# Nanobody mutations against a Pediococcus acetyl-CoA carboxytransferase

The target is acetyl-CoA carboxytransferase from Pediococcus, possibly a single domain of it: MGMVIILKNDLATKIKLVRSSDRVTAQRLIKSMFNDVIELHGDHINGDDHALFSGIGRLGKIPVTLFAVDRGQTVTERQDKNGGAVRASGYRKAIHGLKLAERFNRPVISFLNMPGADASVDSENEGQSKMIADMIAAMGAATVPNLVIIVGEGHSGGALAFANANRIIMLENALFSVAAPEAMAAILRNNDLKEVVPMTASKLLDIKLVDQVINEDQNLVKNLRVAIVEWLDDFSSVSEAKLVDQRYQKFIDVLNFWNEM

The starting nanobody, numbered sequentially along its chain, is: QVQLQESGGGVVGPGGSLRLACAFSGRTSGLVLMAWFRQTPGEERDFVAAIHWKGGPTSYGDFVEGRFTITRDNAKNTVNLQMNFLKPEDTADYYCAAYAISASGQLELYWGQGTQVTVSS

This is the structural model for those sequences.
């Protein structure tokens, strides 16, 4: 539901759409497409970052590892989820979940709606930049196929860590960039920058930084599920070395593009 | 702040070899990967090779055709590019680059000043 069709090409309007309480959530998409979903809380002494869901589920009969970031739809949810801004402990939880996915040979699917990684002083003191870099490395070296789906938005190196994947899918009105939240705010205030900085699904598809865009119509869940099955089929017989190579080459292309903007 | 300095460029005949080095200093927190690029006058920079900061996976541009090898030397804090079987078309300025994530999650790119490789016929 909502105003998806009206808002296709207006960046400021897409931002409002993907941040609204009416935005489709990763949680709802996961519930709609996967069975037997179980959240795996970090078994940790230093707390559990609720910004990052880590769990397992089944697509048909295929077991998968699932990561999800949602911003929260109520005040209480947003506080609990830190507005989708993942902390160092959240990336540590994701790295652990990825290692389990490799051990049990589960493909990895990430669903994102996040402003970027948490930029607070506390996160810096907990080694945030190192944890983001370690997650980028772990996703790139993963011995199982991985996929990222940008549901609402994905920004900063925090989102880039999940985008180090064999395939990148965006919902039609989603946004993807490496800009940190403060840089995003500056871009949104500057009409010249809005016109030249590609972050919309259609622009990123045109320049081949994103592999597929899913329309946000009544068939969204069905079409997204088909795209996920196609991704599994495309990579199910690919060797570990080739998975790593394909991902690494793709990631370098993404990095070079955004650094030249 | 990351500082990069290339060395090892020079003039060599076709079929020859050169070893480029990129020395890095400053903060290494958040480094993701190191890369080599090359550029001929009037052209865009071409990707040559990349290696993950912690070692492991490497990647090469198609034109490398198995002739170049990127390695990381932890003891010397360098990233090296061994170039074998050089061709005149390998003549270019070679640049080292480093990709890093800041504490705020921002992607940062650092460049060296370049080193000239000339393969003369």
């Amino acid at each position: 539901m909502g105003m998806v069709i009206i808002l296709k090409n207006d960046l400021a309007t897409k931002i409002k759409l993907v941040r609204s309480s009416d935005r489709v959530t990763a949680q709802r998409l996961i519930k709609s497409m996967f069975n037997d979903v179980i959240e795996l809380h970090g078994d940790h002494i230093n707390g559990d970052d609720h910004a990052l869901f880590s769990g397992i589920g089944r697509l048909g009969k295929i077991p998968v590892t699932l990561f999800a970031v949602d911003r929260g739809q109520t005040v209480t949810e947003r506080q609990d989820k830190n507005g989708g801004a993942v902390r160092a402990s959240g990336y540590r939880k994701a790295i652990h979940g990825l290692k389990l996915a490799e051990r049990f040979n589960r493909p990895v699917i990430s669903f994102l709606n996040m402003p970027g990684a948490d930029a607070s002083v506390d996160s810096e003191n907990e080694g945030q930049s190192k944890m983001i870099a370690d997650m980028i490395a772990a996703m790139g070296a993963a011995t199982v196929p991985n996929l990222v789906i940008i549901v609402g938005e994905g920004h900063s190196g925090g989102a880039l860590a999940f985008a180090n994947a064999n395939r990148i899918i965006m919902l039609e009105n989603a946004l993807f960039s490496v800009a940190a939240p403060e840089a995003m705010a500056a871009i949104l205030r500057n009409n010249d920058l809005k016109e030249v900085v590609p972050m919309t699904a259609s622009k990123l598809l045109d320049i081949k930084l994103v592999d597929q865009v899913i329309n946000e119509d009544q068939n969204l869940v069905k079409n997204l599920r088909v795209a996920i099955v196609e991704w599994l089929d495309d990579f199910s017989s690919v060797s570990e070395a080739k998975l790593v190579d394909q991902r690494y080459q793709k990631f370098i292309d993404v990095l070079n593009f955004w650094n030249e903007m | 702040q990351v500082q990069l300095q290339e060395s090892g460029g020079g003039v060599v005949g076709p079929g020859g070899s050169l070893r480029l080095a990129c020395a890095f200093s400053g903060r290494t927190s958040g480094l993701v990967l190191m890369a080599w690029f090359r550029q001929t006058p009037g052209e865009e920079r071409d990707f040559v090779a990349a290696i993950h900061w912690k070692g492991g996976p490497t990647s090469y541009g198609d034109f490398v055709e198995g002739r170049f090898t990127i390695t990381r030397d932890n003891a010397k804090n360098t990233v090296n590019l061994q170039m074998n079987f050089l061709k005149p078309e390998d003549t270019a300025d070679y640049y080292c680059a480093a990709y890093a994530i800041s504490a705020s999650g921002q992607l940062e790119l650092y460049w060296g000043q370049g080193t000239q490789v000339t393969v003369s016929s």

All structures and effects described here come from a structural model, so they are plausible predictions that no experiment has verified.

## p.Leu31Ile and p.Pro57Arg

In the nanobody's CDR1, Leu31 only grazes target Ala133. Pro57, in CDR2, rests against target Val244 and Tyr248, with a backbone hydrogen bond to the latter. Replacing them with isoleucine and arginine decreases predicted affinity.

Both new residues keep the old contacts, but CDR3 loses its hydrogen bonds to target Asn256 and Ala180. The cost may be indirect, perhaps because CDR2 loses proline's rigidity. The starting sequence remains the working design.

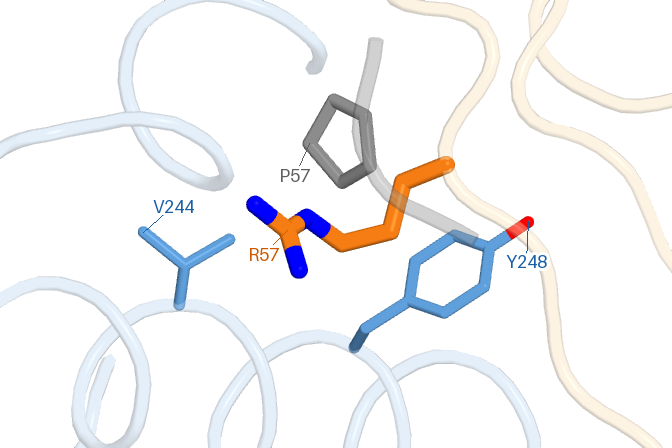
The p.Pro57Arg site beside Val244 and Tyr248, with the old side chain gray, the new one orange and target residues blue. Each close-up shows one of several predicted models, with close polar atoms joined by dashes; the text goes by what most predictions agree on, which may be fewer bonds.

## p.Ser104Asn and p.Leu109Thr

Both mutations lie in CDR3, where Ser104 brushes target Ala119 and Ala180, and Leu109 leans on target Asn259. Predicted affinity is essentially unchanged.

Asn104 stays peripheral, while Thr109 keeps the contact with Asn259 and adds a hydrogen bond. That bond may merely offset the smaller hydrophobic surface. Neither mutation is kept.

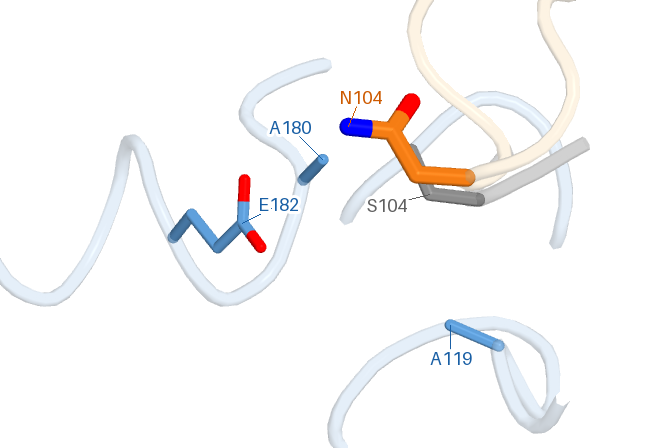
The p.Ser104Asn site with target Ala119, Ala180 and Glu182.

## p.Tyr99Glu and p.Gly105Asp

Two acidic residues enter CDR3. They replace Tyr99, which lies against target Leu255 and hydrogen-bonds to Asn256, and Gly105, which bonds backbone to backbone with target Gly157. The pair is predicted to weaken binding greatly and is discarded.

The model finds no reliable placement for this variant. Plausibly, a charge is a poor substitute for a ring beside leucine, and the close backbone approach leaves little room for aspartate.

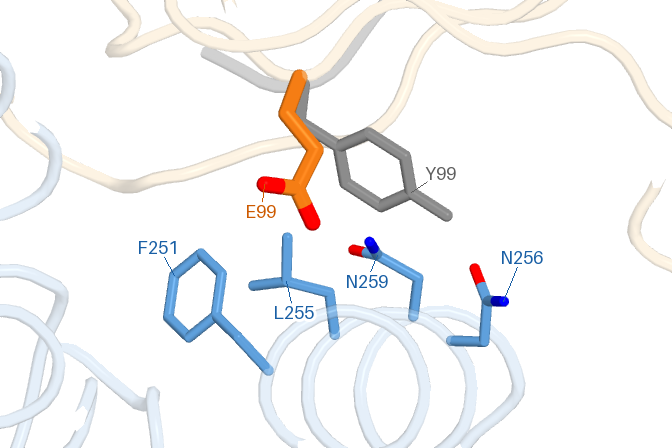
The p.Tyr99Glu variant laid onto the earlier design's pose, near target Phe251, Leu255, Asn256 and Asn259.

## p.Ile51Glu and p.Leu107Tyr

Ile51 of CDR2 hydrogen-bonds to target Tyr248 through its backbone, and Leu107 of CDR3 nestles among target Leu160, Val178 and Leu255. With glutamate and tyrosine in their places, predicted affinity decreases, so the working design stands.

The binding geometry becomes uncertain. Tyrosine may be too large and polar for the hydrophobic pocket, or glutamate may destabilize the base of CDR2.

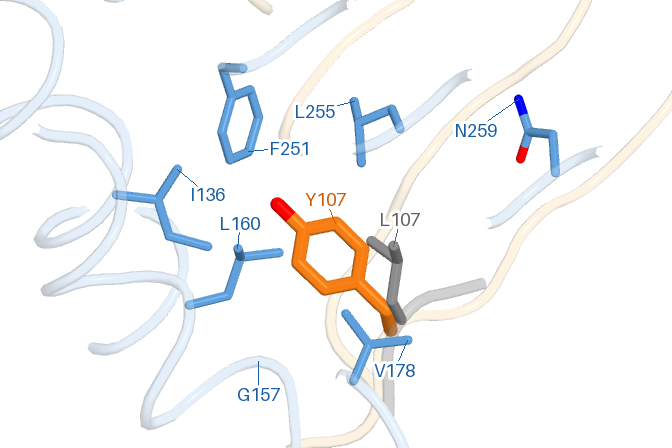
The p.Leu107Tyr site among target residues including Leu160, Val178, Phe251 and Leu255.

## p.Leu31Ile and p.Leu109Glu

Isoleucine again replaces Leu31, at the fringe of target Ala133, while glutamate replaces Leu109 against target Asn259. A large decrease in predicted affinity follows, and both are dropped.

No dependable pose emerges. The earlier Ile31 variant still docked, which casts suspicion on placing a charge near target Leu255, although Ile31 may contribute.

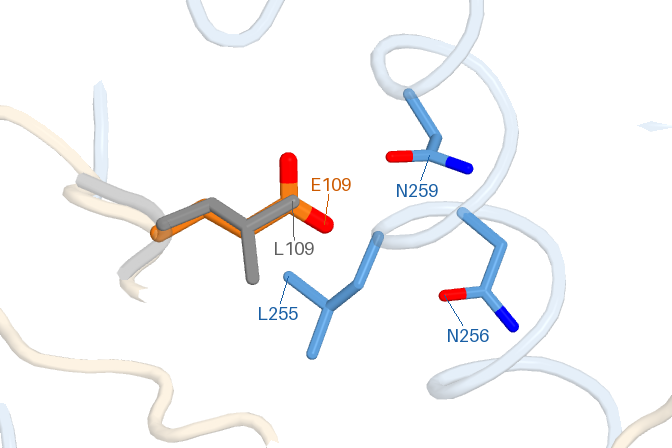
The p.Leu109Glu site with target Leu255, Asn256 and Asn259.

## p.Leu33Phe and p.Ser59Pro

Leu33 of CDR1 sits against target Tyr248 and Ile252. Ser59 of CDR2 also meets Tyr248 and hydrogen-bonds to target Gln249. Phenylalanine and proline here are predicted to weaken binding, and neither is retained.

The model cannot settle on a pose. The ring could crowd the target helix, while proline removes a hydroxyl and may distort the nanobody's strand.

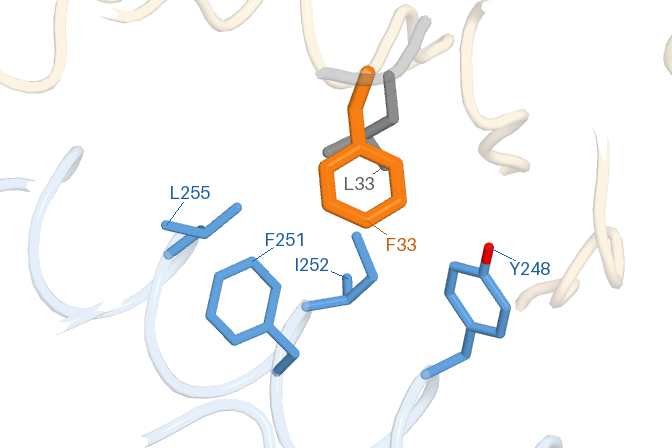
The p.Leu33Phe site facing target Tyr248, Phe251, Ile252 and Leu255.

## p.Ser29Asn and p.His52Phe

Ser29 of CDR1 just reaches target Ser129. His52 of CDR2 contacts target Ala137 and makes a backbone hydrogen bond to Tyr248. With asparagine and phenylalanine, predicted affinity increases greatly, and this becomes the working design.

Asn29 hydrogen-bonds to Ser129. Phe52 preserves the histidine's contacts and extends its packing to target Gly140 and Tyr248, while nanobody Pro57 now meets target Ala141. Alanine and glycine leave a shallow, nonpolar surface that probably suits a phenyl ring, though either mutation could contribute.

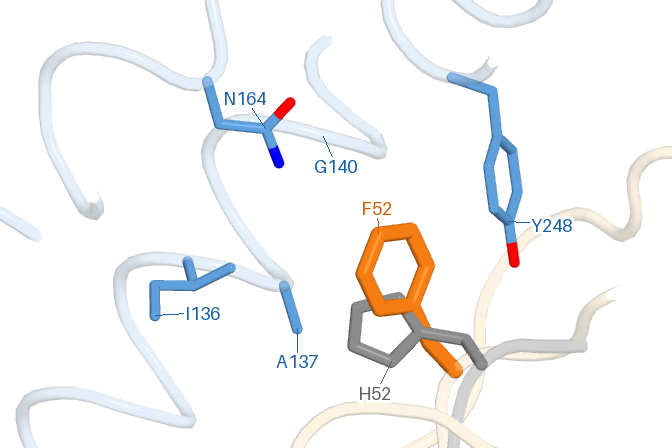
The p.His52Phe site with target Ile136, Ala137, Gly140, Asn164 and Tyr248.

## p.Asn29Tyr and p.Gly30Ser

This CDR1 variant exchanges Asn29, with its bond to target Ser129, for tyrosine. It also puts serine at Gly30, which skims target Ser129, Lys130 and Ala133. The combination is predicted to strengthen binding and is carried forward.

Tyr29 makes no persistent contact, but Ser30 fits against Ser129 and hydrogen-bonds both to it and to the Lys130 backbone. A small hydroxyl-bearing residue seems well matched to this polar stretch of helix.

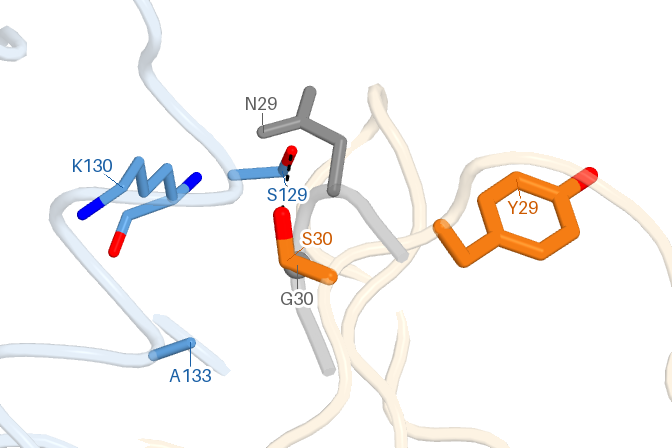
The p.Gly30Ser and p.Asn29Tyr sites beside target Ser129, Lys130 and Ala133.

## p.Tyr29Asn and p.Lys54Leu

Tyr29, which has no stable partner, returns to asparagine. Leucine replaces Lys54 of CDR2, which forms a salt bridge with target Asp134 but lies near the positive Lys130. Predicted affinity holds about level, and the working design is unchanged.

Asn29 finds no lasting partner either, and Leu54 lies against Asp134 and Ala137. New packing and relief from repulsion may balance the lost salt bridge.

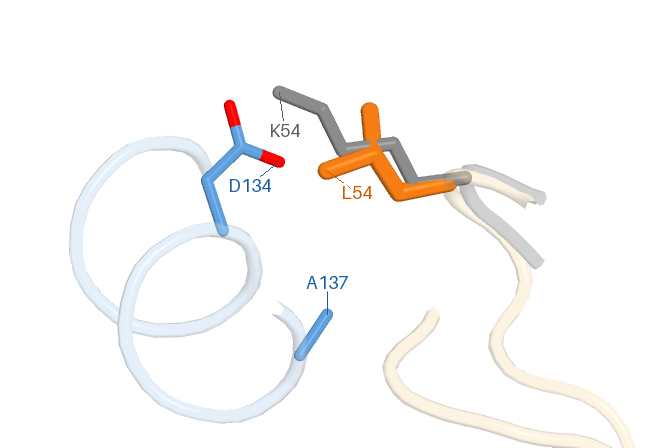
The p.Lys54Leu site with target Asp134 and Ala137.

## p.Ile101Val and p.Leu109Ser

Two CDR3 side chains shrink: Ile101, which touches target Ser129, Ile132 and Ile136, and Leu109, next to target Asn259. Predicted affinity decreases sharply, so both original residues stay.

Val101 picks up Ala133 but no longer reaches Ile136. Ser109 hydrogen-bonds to Asn259 without packing against it as the tolerated threonine did. Lost nonpolar contact at either site could explain the decrease.

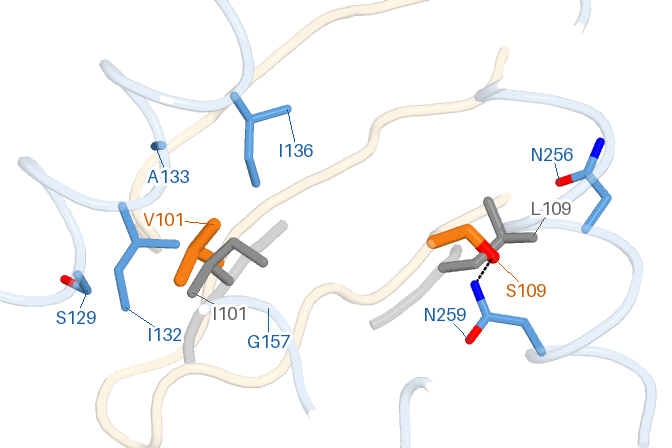
The p.Ile101Val and p.Leu109Ser sites with target residues including Ile132, Ala133, Ile136 and Asn259.

## p.Ser30Gly and p.Lys54Leu

Ser30, bonded to target Ser129 and Lys130, reverts to glycine, and leucine again replaces Lys54 opposite target Asp134. This variant is predicted to weaken binding substantially and is set aside.

Gly30 loses the hydrogen bonds, and Leu54 now hardly reaches Asp134. Because Leu54 was tolerated while Ser30 was present, losing the serine is the likelier cause.

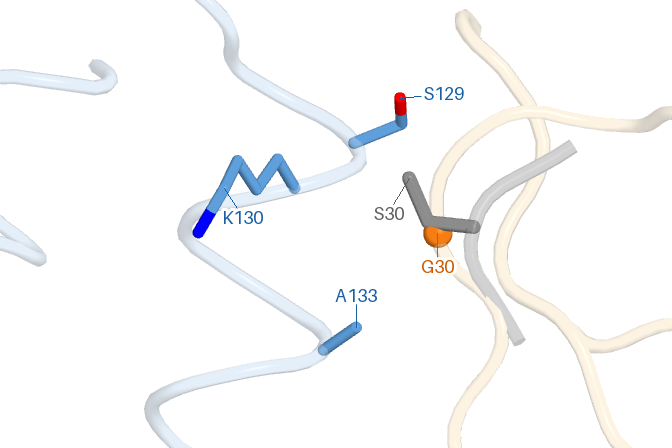
The p.Ser30Gly site with target Ser129, Lys130 and Ala133.

## p.Phe52Asn and p.Ala103Ser

Polar residues replace Phe52, which spans target Ala137, Gly140 and Tyr248, and CDR3's Ala103, which abuts target Glu124. The result is a steep decrease in predicted affinity, and neither is adopted.

The variant has no trustworthy pose. Asparagine probably cannot cover the nonpolar patch as the ring does, though an effect of Ser103 cannot be excluded.

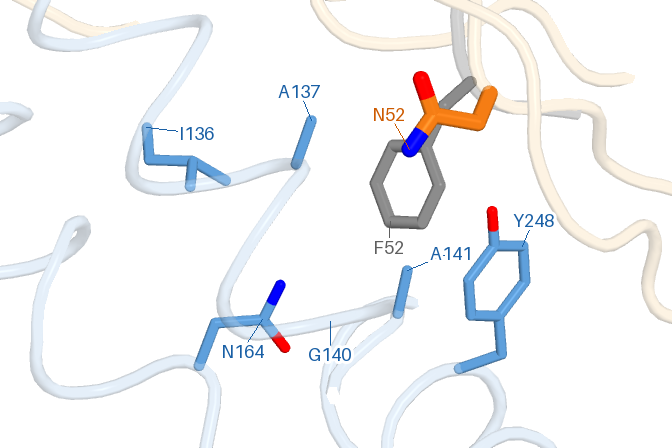
The p.Phe52Asn site with target residues including Ala137, Gly140 and Tyr248.

## p.Ile51Val and p.Leu109Phe

Ile51, by now only in glancing contact with target Tyr248, becomes valine, and Leu109, against target Asn259, becomes phenylalanine. Predicted affinity increases, and both enter the working design.

Val51 remains marginal, whereas Phe109 keeps Asn259 and also reaches target Leu255 and Trp258. The ring's coverage of these hydrophobic neighbors is the most plausible source of the gain, although nanobody Leu33 also picks up contact with Tyr248.

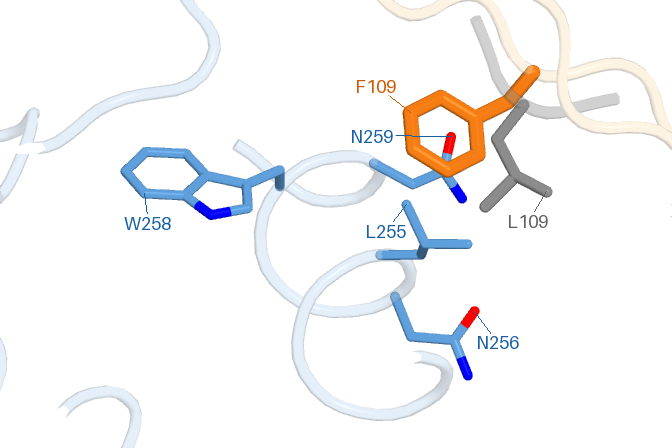
The p.Leu109Phe site with target Leu255, Asn256, Trp258 and Asn259.

## p.Phe52Leu and p.Ser104Tyr

Leucine replaces Phe52, now in contact with target Ile136, Ala137, Gly140 and Tyr248. Tyrosine replaces Ser104 at the edge of target Ala119 and Ala180. Together they are predicted to weaken binding markedly, and they are not kept.

Tyr104 settles against Ala119, but Leu52 retains only its packing with Tyr248, and nanobody Pro57 loses target Ala141. Hydrophobicity alone seems insufficient at position 52, where a broad, flat ring may be needed.

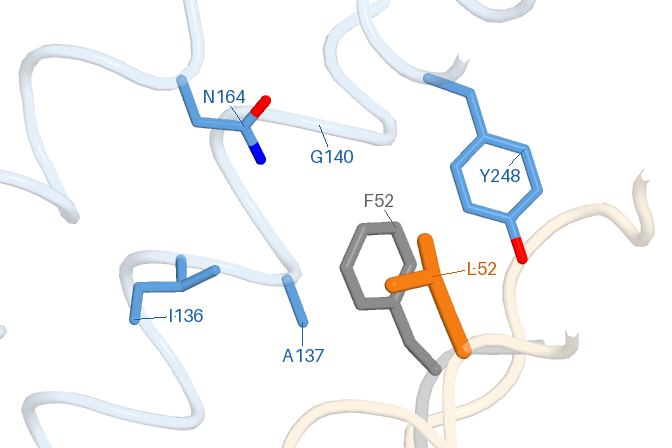
The p.Phe52Leu site with target Ile136, Ala137, Gly140, Asn164 and Tyr248.

## p.Tyr99His and p.Phe109Trp

Tyr99 contacts target Leu255 and bonds to Asn256, while Phe109 covers target Leu255, Trp258 and Asn259. Swapping these rings for histidine and tryptophan decreases predicted affinity considerably, leaving the working design in place.

His99 loses the Asn256 bond, Trp109 loses Trp258, and the nanobody shifts, with Phe52 parting from target Ala137. Histidine may be too short, or tryptophan too bulky, to preserve the fit.

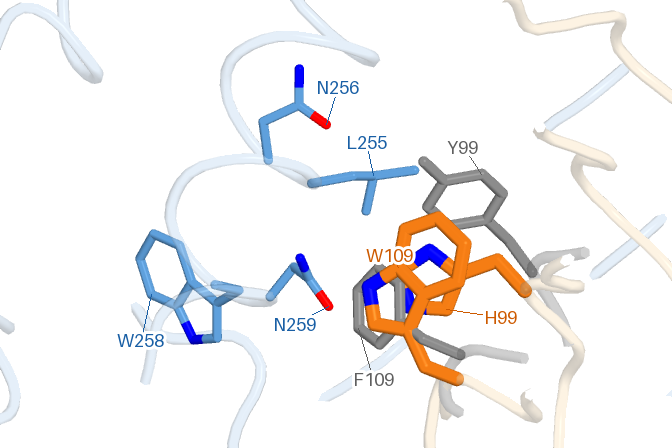
The p.Phe109Trp and p.Tyr99His sites with target Leu255, Asn256, Trp258 and Asn259.

## p.Tyr29Phe and p.Ser59Asn

Tyr29, in faint contact with target Ser129, becomes phenylalanine. Ser59, which lies against target Tyr248 and now hydrogen-bonds to Asp245 and Gln249, becomes asparagine. Predicted affinity decreases strongly, and both are rejected.

Phe29 has no consistent contact. Asn59 keeps Asp245 and Tyr248 but loses Gln249, and nanobody Phe52 loses target Gly140. The longer side chain may nudge CDR2 out of place, though these modest changes only partly explain so large an effect.

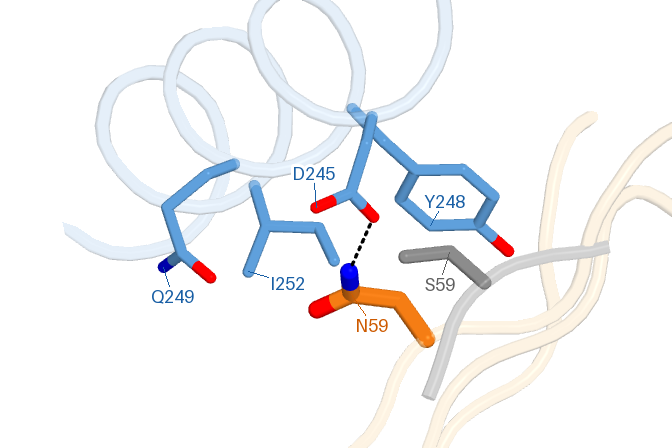
The p.Ser59Asn site with target Asp245, Tyr248, Gln249 and Ile252.

## The final design

The best design carries p.Ser29Tyr, p.Gly30Ser, p.Ile51Val, p.His52Phe and p.Leu109Phe. Its interface is modelled with confidence, and its predicted affinity is far above that of the start.

Its sequence is: QVQLQESGGGVVGPGGSLRLACAFSGRTYSLVLMAWFRQTPGEERDFVAAVFWKGGPTSYGDFVEGRFTITRDNAKNTVNLQMNFLKPEDTADYYCAAYAISASGQLEFYWGQGTQVTVSS

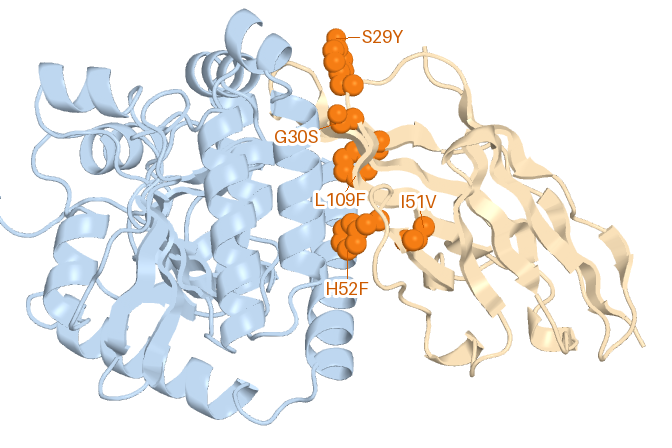
The final complex, with the target pale blue, the nanobody pale orange and the side chains that differ from the start as orange spheres.

## What the target wants from a binder

Since the mutations came in pairs, individual preferences are inferences. The predictions favor nonpolar coverage of two target helices, one bearing Ile136 and the other Tyr248 and Leu255. Phenylalanine suits nanobody position 52, over target Ala137 and Gly140, and position 109, beside target Leu255 and Trp258. The nanobody's Leu33, Ile101 and Leu107 appear best left at their present size, with Pro57 against target Val244 and Gly105 close to the target backbone.

The favored hydrogen bonds come from well-placed hydroxyls: nanobody Ser30 to target Ser129 and Lys130, Ser59 to Asp245 and Gln249, and Tyr99 to Asn256. Nanobody positions 29, 54 and 104 tolerate some substitutions.

The predictions argue against acidic residues near target Leu255, bulkier replacements at nanobody positions 33, 59 and 107, tryptophan at 109, and smaller side chains at 52, 99 or 101.